Scientist: The target is the alpha subunit of geranylgeranyl transferase type-2 from Mucoromycotina.

Target sequence: MSDVHGVKRVRTTEEAIKARRQREAGKIEEYNKLVTQCHEKVQAQEYSTEALVITTRILESNPDYYTIWNLRRRILINGILKTTDEKRPVFVKELQLFMQLIQINPKSYWLWNHRRWCLETMPDPDWTGELGLVNKMLTMDGRNFHGWDYRRYVVGHLRAIAGSPEKEALIVQQEYDFTTQKINQSFSNYSAWHQRSKLLSEIVADMSTEEKNQVAKDGNQSEES

Starting minibinder: SDEEELEENYAEEFSDMGDKDLEVLARLMKKLDPEFVEFFLKHMGNSGDPSIKELVAILRALS

This is the structural model for those sequences.
């Protein structure tokens, strides 16, 4: 370069620092403007595609923004889902957005919460497909707390729709086999060991008082049997 | 450590359970997953946490 003096190199460095600060300030200003616009549109009950896109842009910067996820759901329910011929494609796009944003922040609680909301709200949810997805995610990162929590959620739904005690028992056995596989791959995978207790604790929490009493009675009666 | 984090997770999980629910949990663990009972007693058996101590006591009594 033409500047062999420290002065030009210092000025060039200062120009680079100022340019970075200016770009960062501009991004913050745009982000805040989008947030303001989002709130104004929802307050005016403008549940449009434009409002939805604004929430997407905000969430691309901050996928753990609880308030914006709530506003997005209101836009979907009160606008997009009311005017569409078919609701399922709208949710398929939401699930694709999840896959985009999870790469940015795989530990965003509210991103994972939004996926649950989609599955609860969409027509004809594919819980078996969801188990397959979470199998892949936990194979890639076996210690992802949010992945294990989501797995428990998906398994809970699979158990609820199983339709017979025999089918539910197979689901429970599959869960023990999956945790055994993860423990065999890494003995110190405490997430897999924690999954085992959470599975049983959730079963206990879903039991009626009568069912709980029966387990206590059976255990006492069968101790020596 | 990983063991301390696991202990905190169990403490949180079990502190919301009443005595009856902990007894039912212990009986299900013994019936369905004796390998997990062995793991749990080995790693949590000396825990100072009240809820974990209660579950450990129930599991040992069922042995």
């Amino acid at each position: 370069m033409s500047d062999v003096h420290g002065v030009k190199r210092v000025r060039t460095t200062e120009e680079a620092i100022k340019a970075r600060r200016q770009r960062e300030a501009g991004k913050i200003e745009e982000y805040n403007k989008l947030v303001t616009q989002c709130h104004e549109k929802v307050q005016a009950q403008e549940y449009s595609t434009e409002a939805l896109v604004i929430t997407t842009r905000i969430l691309e910067s901050n996928p753990d923004y609880y308030t914006i996820w709530n506003l997005r759901r209101r836009i979907l329910i009160n606008g997009i889902l009311k005017t569409t011929d078919e609701k399922r494609p709208v949710f398929v796009k939401e699930l694709q957005l999840f896959m985009q944003l999870i790469q940015i922040n795989p530990k965003s609680y509210w991103l994972w919460n939004h996926r649950r909301w989609c599955l609860e709200t969409m027509p004809d949810p594919d819980w078996t497909g969801e188990l397959g997805l979470v199998n892949k995610m936990l194979t890639m990162d076996g210690r992802n707390f949010h992945g294990w929590d989501y797995r428990r959620y998906v398994v809970g739904h699979l158990r609820a729709i199983a339709g017979s005690p025999e089918k539910e028992a197979l689901i429970v056995q599959q869960e023990y086999d999956f945790t055994t596989q993860k423990i065999n791959q890494s003995f110190s995978n405490y997430s897999a060991w924690h999954q085992r207790s959470k599975l049983l604790s959730e079963i206990v929490a879903d039991m009626s008082t009568e069912e709980k009493n029966q387990v206590a009675k059976d255990g006492n009666q069968s101790e020596e049997s | 450590s990983d063991e301390e984090e696991l202990e905190e997770n169990y403490a949180e999980e079990f502190s919301d359970m009443g005595d009856k629910d902990l007894e039912v949990l212990a009986r299900l663990m013994k019936k369905l997953d004796p390998e997990f009972v062995e793991f749990f007693l080995k790693h949590m058996g000396n825990s100072g946490d009240p809820s974990i101590k209660e579950l450990v006591a129930i599991l040992r009594a069922l042995s």

All structures and binding effects here are computed predictions, with no experimental measurements behind them.

The first trial changes Tyr10 to Phe in the binder's first helix. What happens?

Colleague: The starting design has no reliable placement, so Tyr10 has no contacts to compare. With Phe, the modelled interface improves greatly. The ring rests against target His194 and Ser197, in a spot that may suit a nonpolar ring better than one with a hydroxyl to bury. This becomes the template, the best design so far.

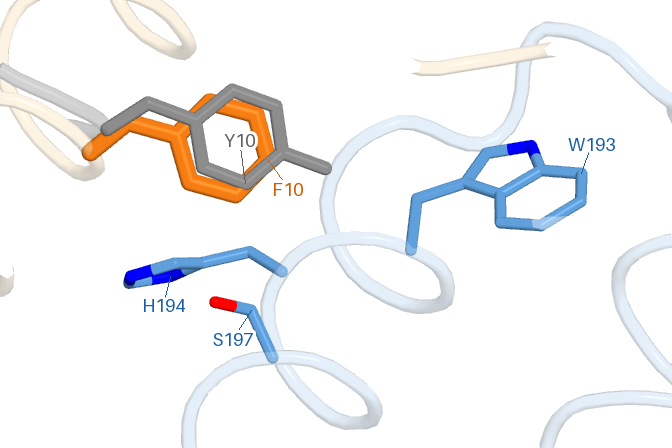
Tyr10 to Phe (old side chain gray, new orange), with target Trp193, His194 and Ser197 in blue. The close-ups each come from a single predicted structure, whose polar contacts are dashed; only those that persist from model to model count as bonds in the text.

Scientist: Next come Asp2 to Glu, Leu32 to Ser and His43 to Phe. Asp2 forms a salt bridge with target Arg143, Asp2 and His43 both touch target Tyr190, and Leu32 grazes target Leu200.

Colleague: Together they are predicted to strengthen binding, and all are kept. Glu2 and Phe43 preserve the earlier contacts, Ser32 brushes target Tyr176, and the binder newly reaches target Arg196, Val204 and Asn213. It may sit more snugly, but no single substitution can take the credit.

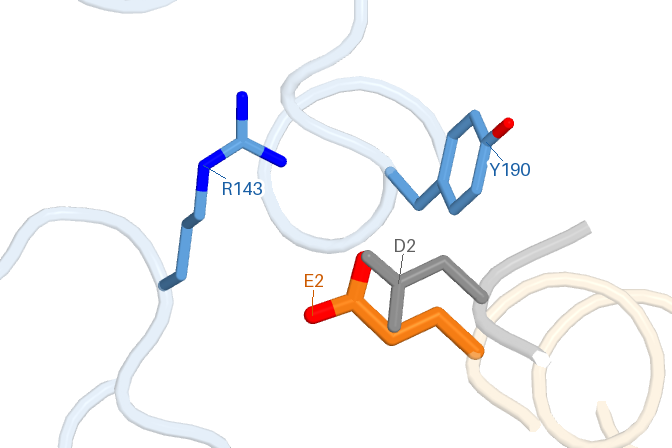
Asp2 to Glu, with target Arg143 and Tyr190.

Scientist: What about Lys31 to Arg in the binder's second helix? The lysine has no lasting contact.

Colleague: The modelled interface is about the same, so the template stays. Arg31 only skims target Val215 and Asp218, and gains nearby may be offset by a lost contact with target Val204.

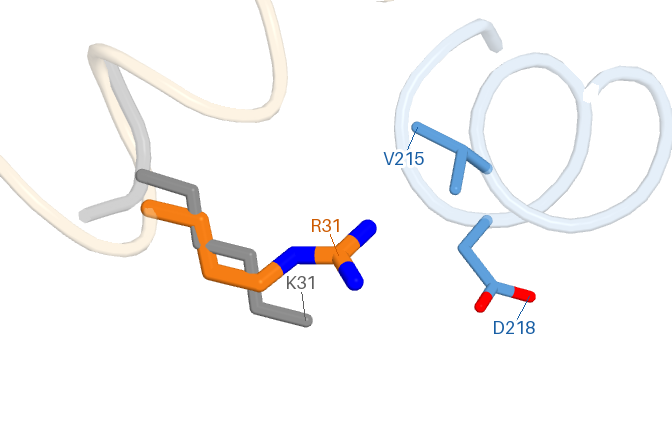
Lys31 to Arg, with target Val215 and Asp218.

Scientist: Now Glu13 to Phe, Met17 to Phe and Glu35 to Phe. Glu13 hydrogen-bonds to target Ser197 and Ser201, Met17 touches target Val204, and Glu35 meets target Trp193.

Colleague: The modelled interface deteriorates sharply, with no dependable placement left. Phe13 cannot make those hydrogen bonds, which is one plausible cause, though any of the new rings could crowd the interface.

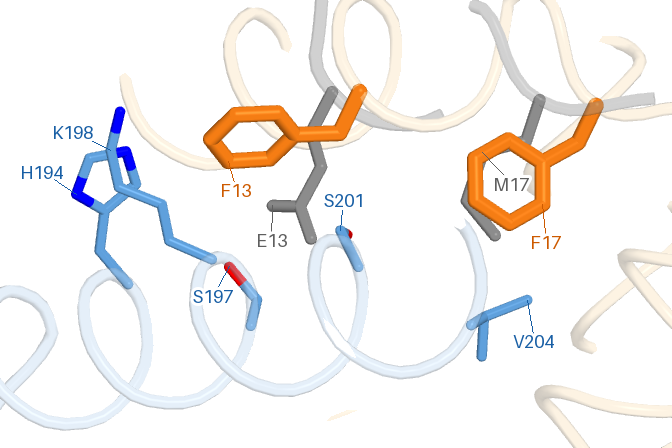
Glu13 to Phe and Met17 to Phe, with target Ser197, Lys198, Ser201 and Val204.

Scientist: And Glu2 to Leu, Phe14 to Ala and Leu62 to Ile? Glu2 pairs with target Arg143. Phe14 lightly touches the two target serines, and Leu62 target Glu223.

Colleague: That set is predicted to weaken binding greatly, and the binder's position becomes uncertain. Leucine cannot form the salt bridge, but shrinking Phe14 might also unsettle the binder's own fold.

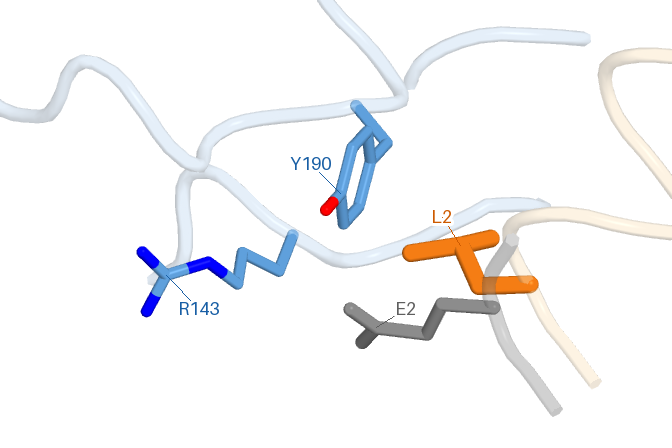
Glu2 to Leu, with target Arg143 and Tyr190.

Scientist: Then Glu5 to Met, Asn9 to Lys and Met44 to Tyr. Of these, only Asn9 has a steady partner, target His194.

Colleague: The modelled interface improves, giving a new template. Met5 and Lys9 both lie against target Phe145, Lys9 keeps His194, and Tyr44 joins target Tyr190. Covering these aromatic rings with flexible carbon chains and another ring probably helps, though the individual shares are unknown.

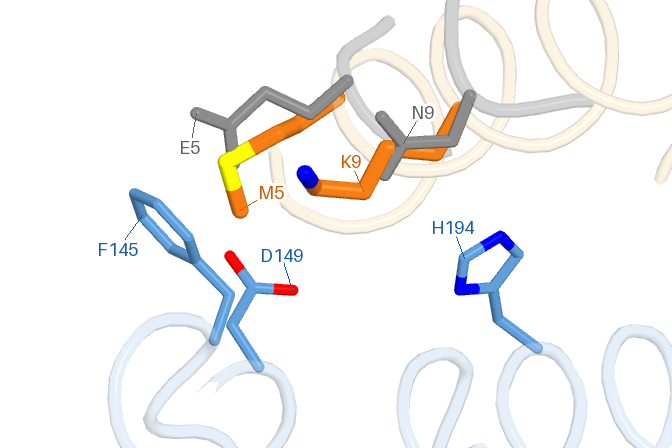
Asn9 to Lys and Glu5 to Met, with target Phe145, Asp149 and His194.

Scientist: Does Glu23 to Gln matter? The glutamate just brushes target Ala216.

Colleague: Predicted binding is essentially unchanged, and the template stands. Gln23 finds no regular partner, suggesting that this charge contributes little.

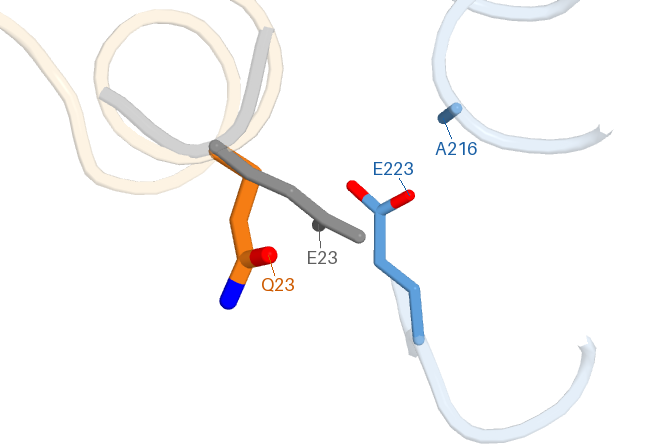
Glu23 to Gln, with target Ala216 and Glu223.

Scientist: In the binder's third helix, Phe39 sits against target Phe187, Tyr190 and Trp193. What does Phe39 to Ser do?

Colleague: It is predicted to weaken binding severely. Ser39 still touches Phe187 and Trp193 but loses Tyr190, and binder Glu2 loses its salt bridge. A small polar side chain presumably leaves this aromatic cluster underfilled.

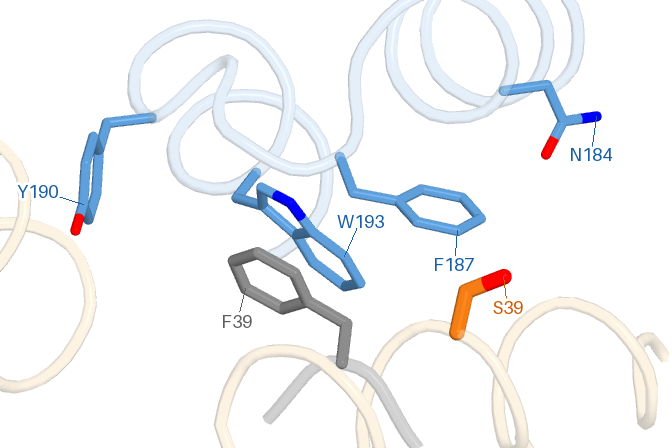
Phe39 to Ser, with target Phe187, Tyr190 and Trp193.

Scientist: Next are Phe14 to Lys, Lys20 to Tyr and Tyr44 to Val. Phe14 grazes target Ser197, Lys20 hydrogen-bonds to target Asn213, and Tyr44 leans on target Tyr190.

Colleague: The modelled interface deteriorates markedly. Lys14 gains hydrogen bonds to target Ser197 and Ser201, and Tyr20 keeps the bond to Asn213. But Val44 loses touch with the target, and binder Glu2, Met5 and Leu6 each lose a contact. That lost packing may outweigh the new bonds.

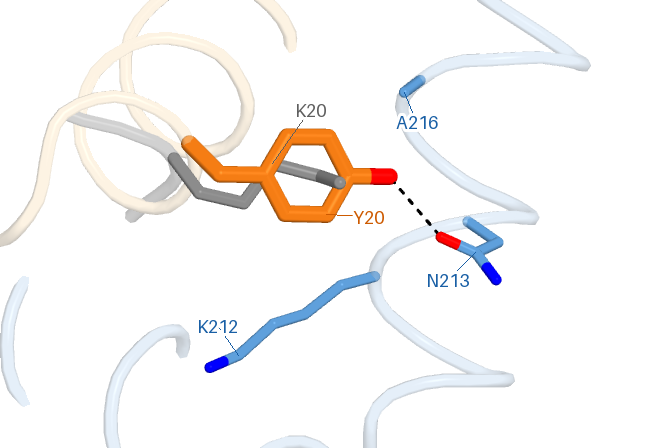
Lys20 to Tyr, with target Lys212, Asn213 and Ala216.

Scientist: What of Leu6 to Gly, Lys20 to Glu and Asp33 to Asn? Leu6 touches target Tyr190, Ser191 and His194, and Lys20 target Asn213. Asp33, in a loop, hydrogen-bonds to target Tyr176 and pairs with target Arg196.

Colleague: Binding is predicted to weaken greatly, and no clear binding arrangement remains. Glycine removes packing and tends to destabilize helices, Glu20 reverses a charge, and Asn33 cannot form a salt bridge. Any of these could be responsible.

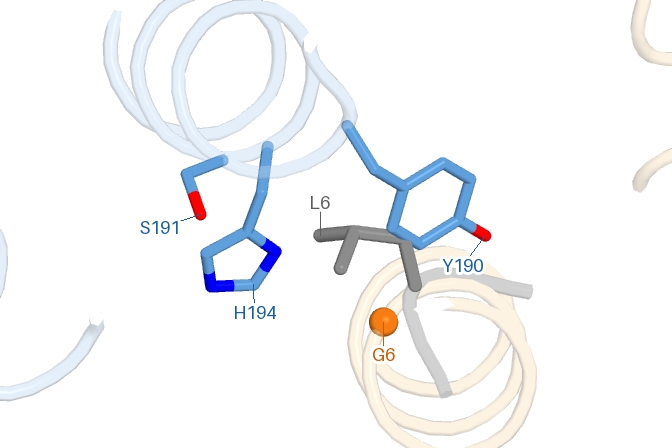
Leu6 to Gly, with target Tyr190, Ser191 and His194.

Scientist: Back to the binder position among the three target aromatics: how does Phe39 to His fare?

Colleague: The modelled interface deteriorates steeply. Like serine, His39 keeps target Phe187 and Trp193 but misses Tyr190. A ring alone seems insufficient, and the site probably needs phenylalanine's size and nonpolar surface.

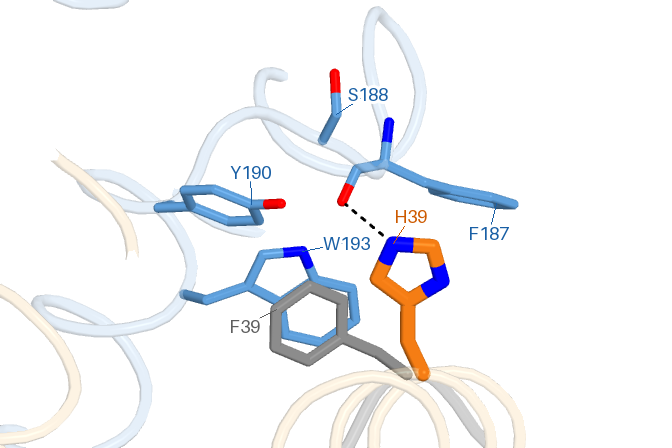
Phe39 to His, with target Phe187, Tyr190 and Trp193.

Scientist: Now Lys9 to Tyr, Glu35 to Arg and Phe43 to His. Lys9 touches target Phe145 and His194, Glu35 skims target Phe187 and Trp193, and Phe43 meets target Phe187 and Tyr190.

Colleague: Predicted binding holds about level, so none is kept. Tyr9 retains both partners, Arg35 hydrogen-bonds to target Asn184, and His43 bonds to Tyr190 but loses Phe187. The binder's first helix also sheds some packing, so gains and losses may cancel.

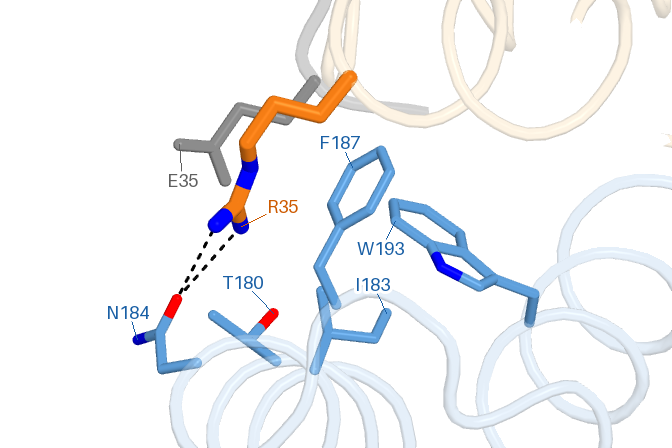
Glu35 to Arg, with target Asn184, Phe187 and Trp193.

Scientist: And Leu6 to Val alone, where the leucine touches target Tyr190, Ser191 and His194?

Colleague: This is predicted to strengthen binding and becomes the template. Val6 keeps Tyr190 and His194 but leaves Ser191, which gains a hydrogen bond from binder Glu2. The shorter side chain may let the helix settle while still providing nonpolar contact.

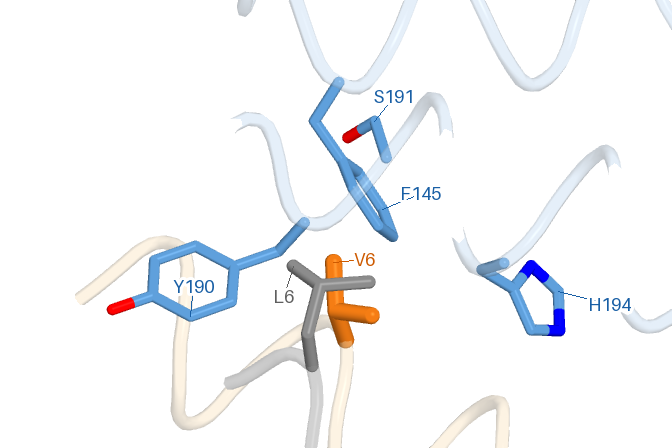
Leu6 to Val, with target Tyr190, Ser191 and His194.

Scientist: Binder Glu3 lies against target Tyr190 and hydrogen-bonds to it. What follows from Glu3 to Lys?

Colleague: The modelled interface hardly changes, and Glu3 stays. Lys3 keeps the packing without the hydrogen bond, so that bond looks dispensable.

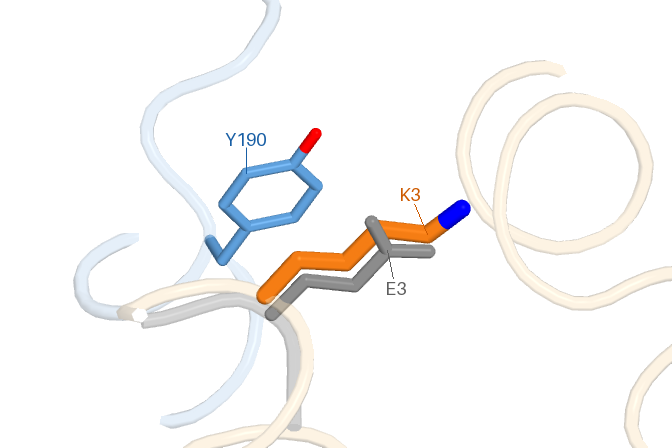
Glu3 to Lys, with target Tyr190.

Scientist: How about Glu23 to Lys? The glutamate now brushes target Ala216 and Asn220.

Colleague: There is no appreciable change in predicted binding, or any change of template. Lys23, like the glutamine, has no steady contact, so this position appears indifferent to charge.

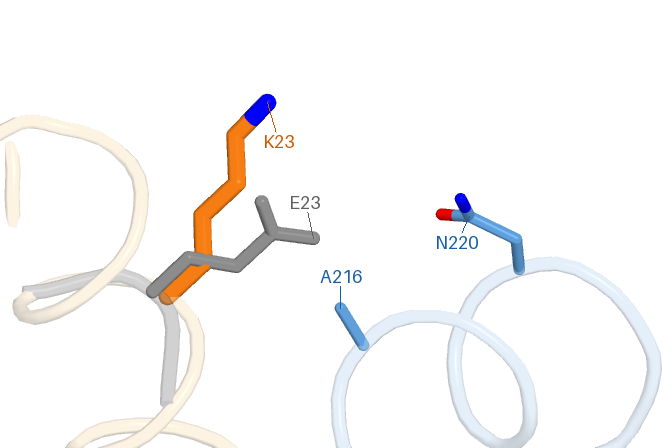
Glu23 to Lys, with target Ala216 and Asn220.

Scientist: And Glu35 to Gly, given the glutamate's faint contact with target Phe187 and Trp193?

Colleague: The modelled interface is much as before, so the substitution is not kept. Gly35 still grazes both rings, suggesting that the glutamate's side chain adds little.

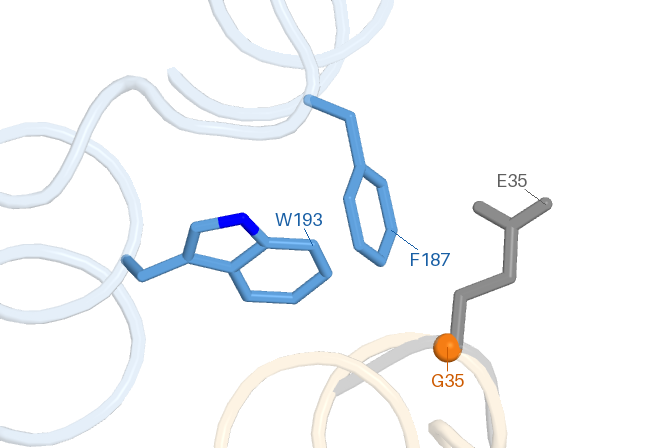
Glu35 to Gly, with target Phe187 and Trp193.

Scientist: Which design comes out best overall?

Colleague: The template from the Leu6 to Val trial, which also carries Glu2, Met5, Lys9, Phe10, Ser32, Phe43 and Tyr44. Its interface is confidently modelled, and it is predicted to bind far better than the start.

Final sequence: SEEEMVEEKFAEEFSDMGDKDLEVLARLMKKSDPEFVEFFLKFYGNSGDPSIKELVAILRALS

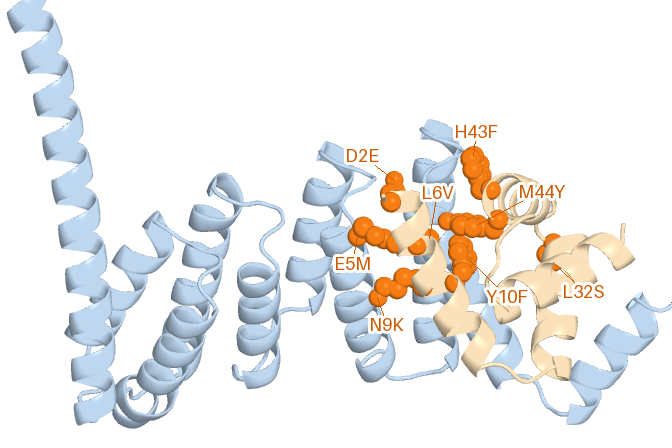
The whole final complex, with the target pale blue, the binder pale orange and side chains that differ from the start as orange spheres.

Scientist: So what does this target want from a binder?

Colleague: The predictions favor nonpolar cover for its aromatic surface. Single substitutions give the clearest evidence: binder Phe39 among target Phe187, Tyr190 and Trp193, Phe10 against target His194 and Ser197, and a compact Val6 beside target Tyr190 and His194. Binder Met5, Lys9, Phe43 and Tyr44 extend that cover, while Val24, Leu25 and Leu28 meet the hydrophobic stretch formed by target Leu200, Val204 and Met207.

With less certainty, the predictions also favor keeping the binder's acids that have polar partners: Glu2 with target Arg143, Glu13 with target Ser197 and Ser201, and Asp33 with target Arg196. These were only ever removed alongside other changes. Binder positions 3, 23, 31 and 35 tolerate the single substitutions tried. The things to avoid are a smaller or polar residue at 39, tyrosine at 10, and combinations that strip away packing or those polar pairings.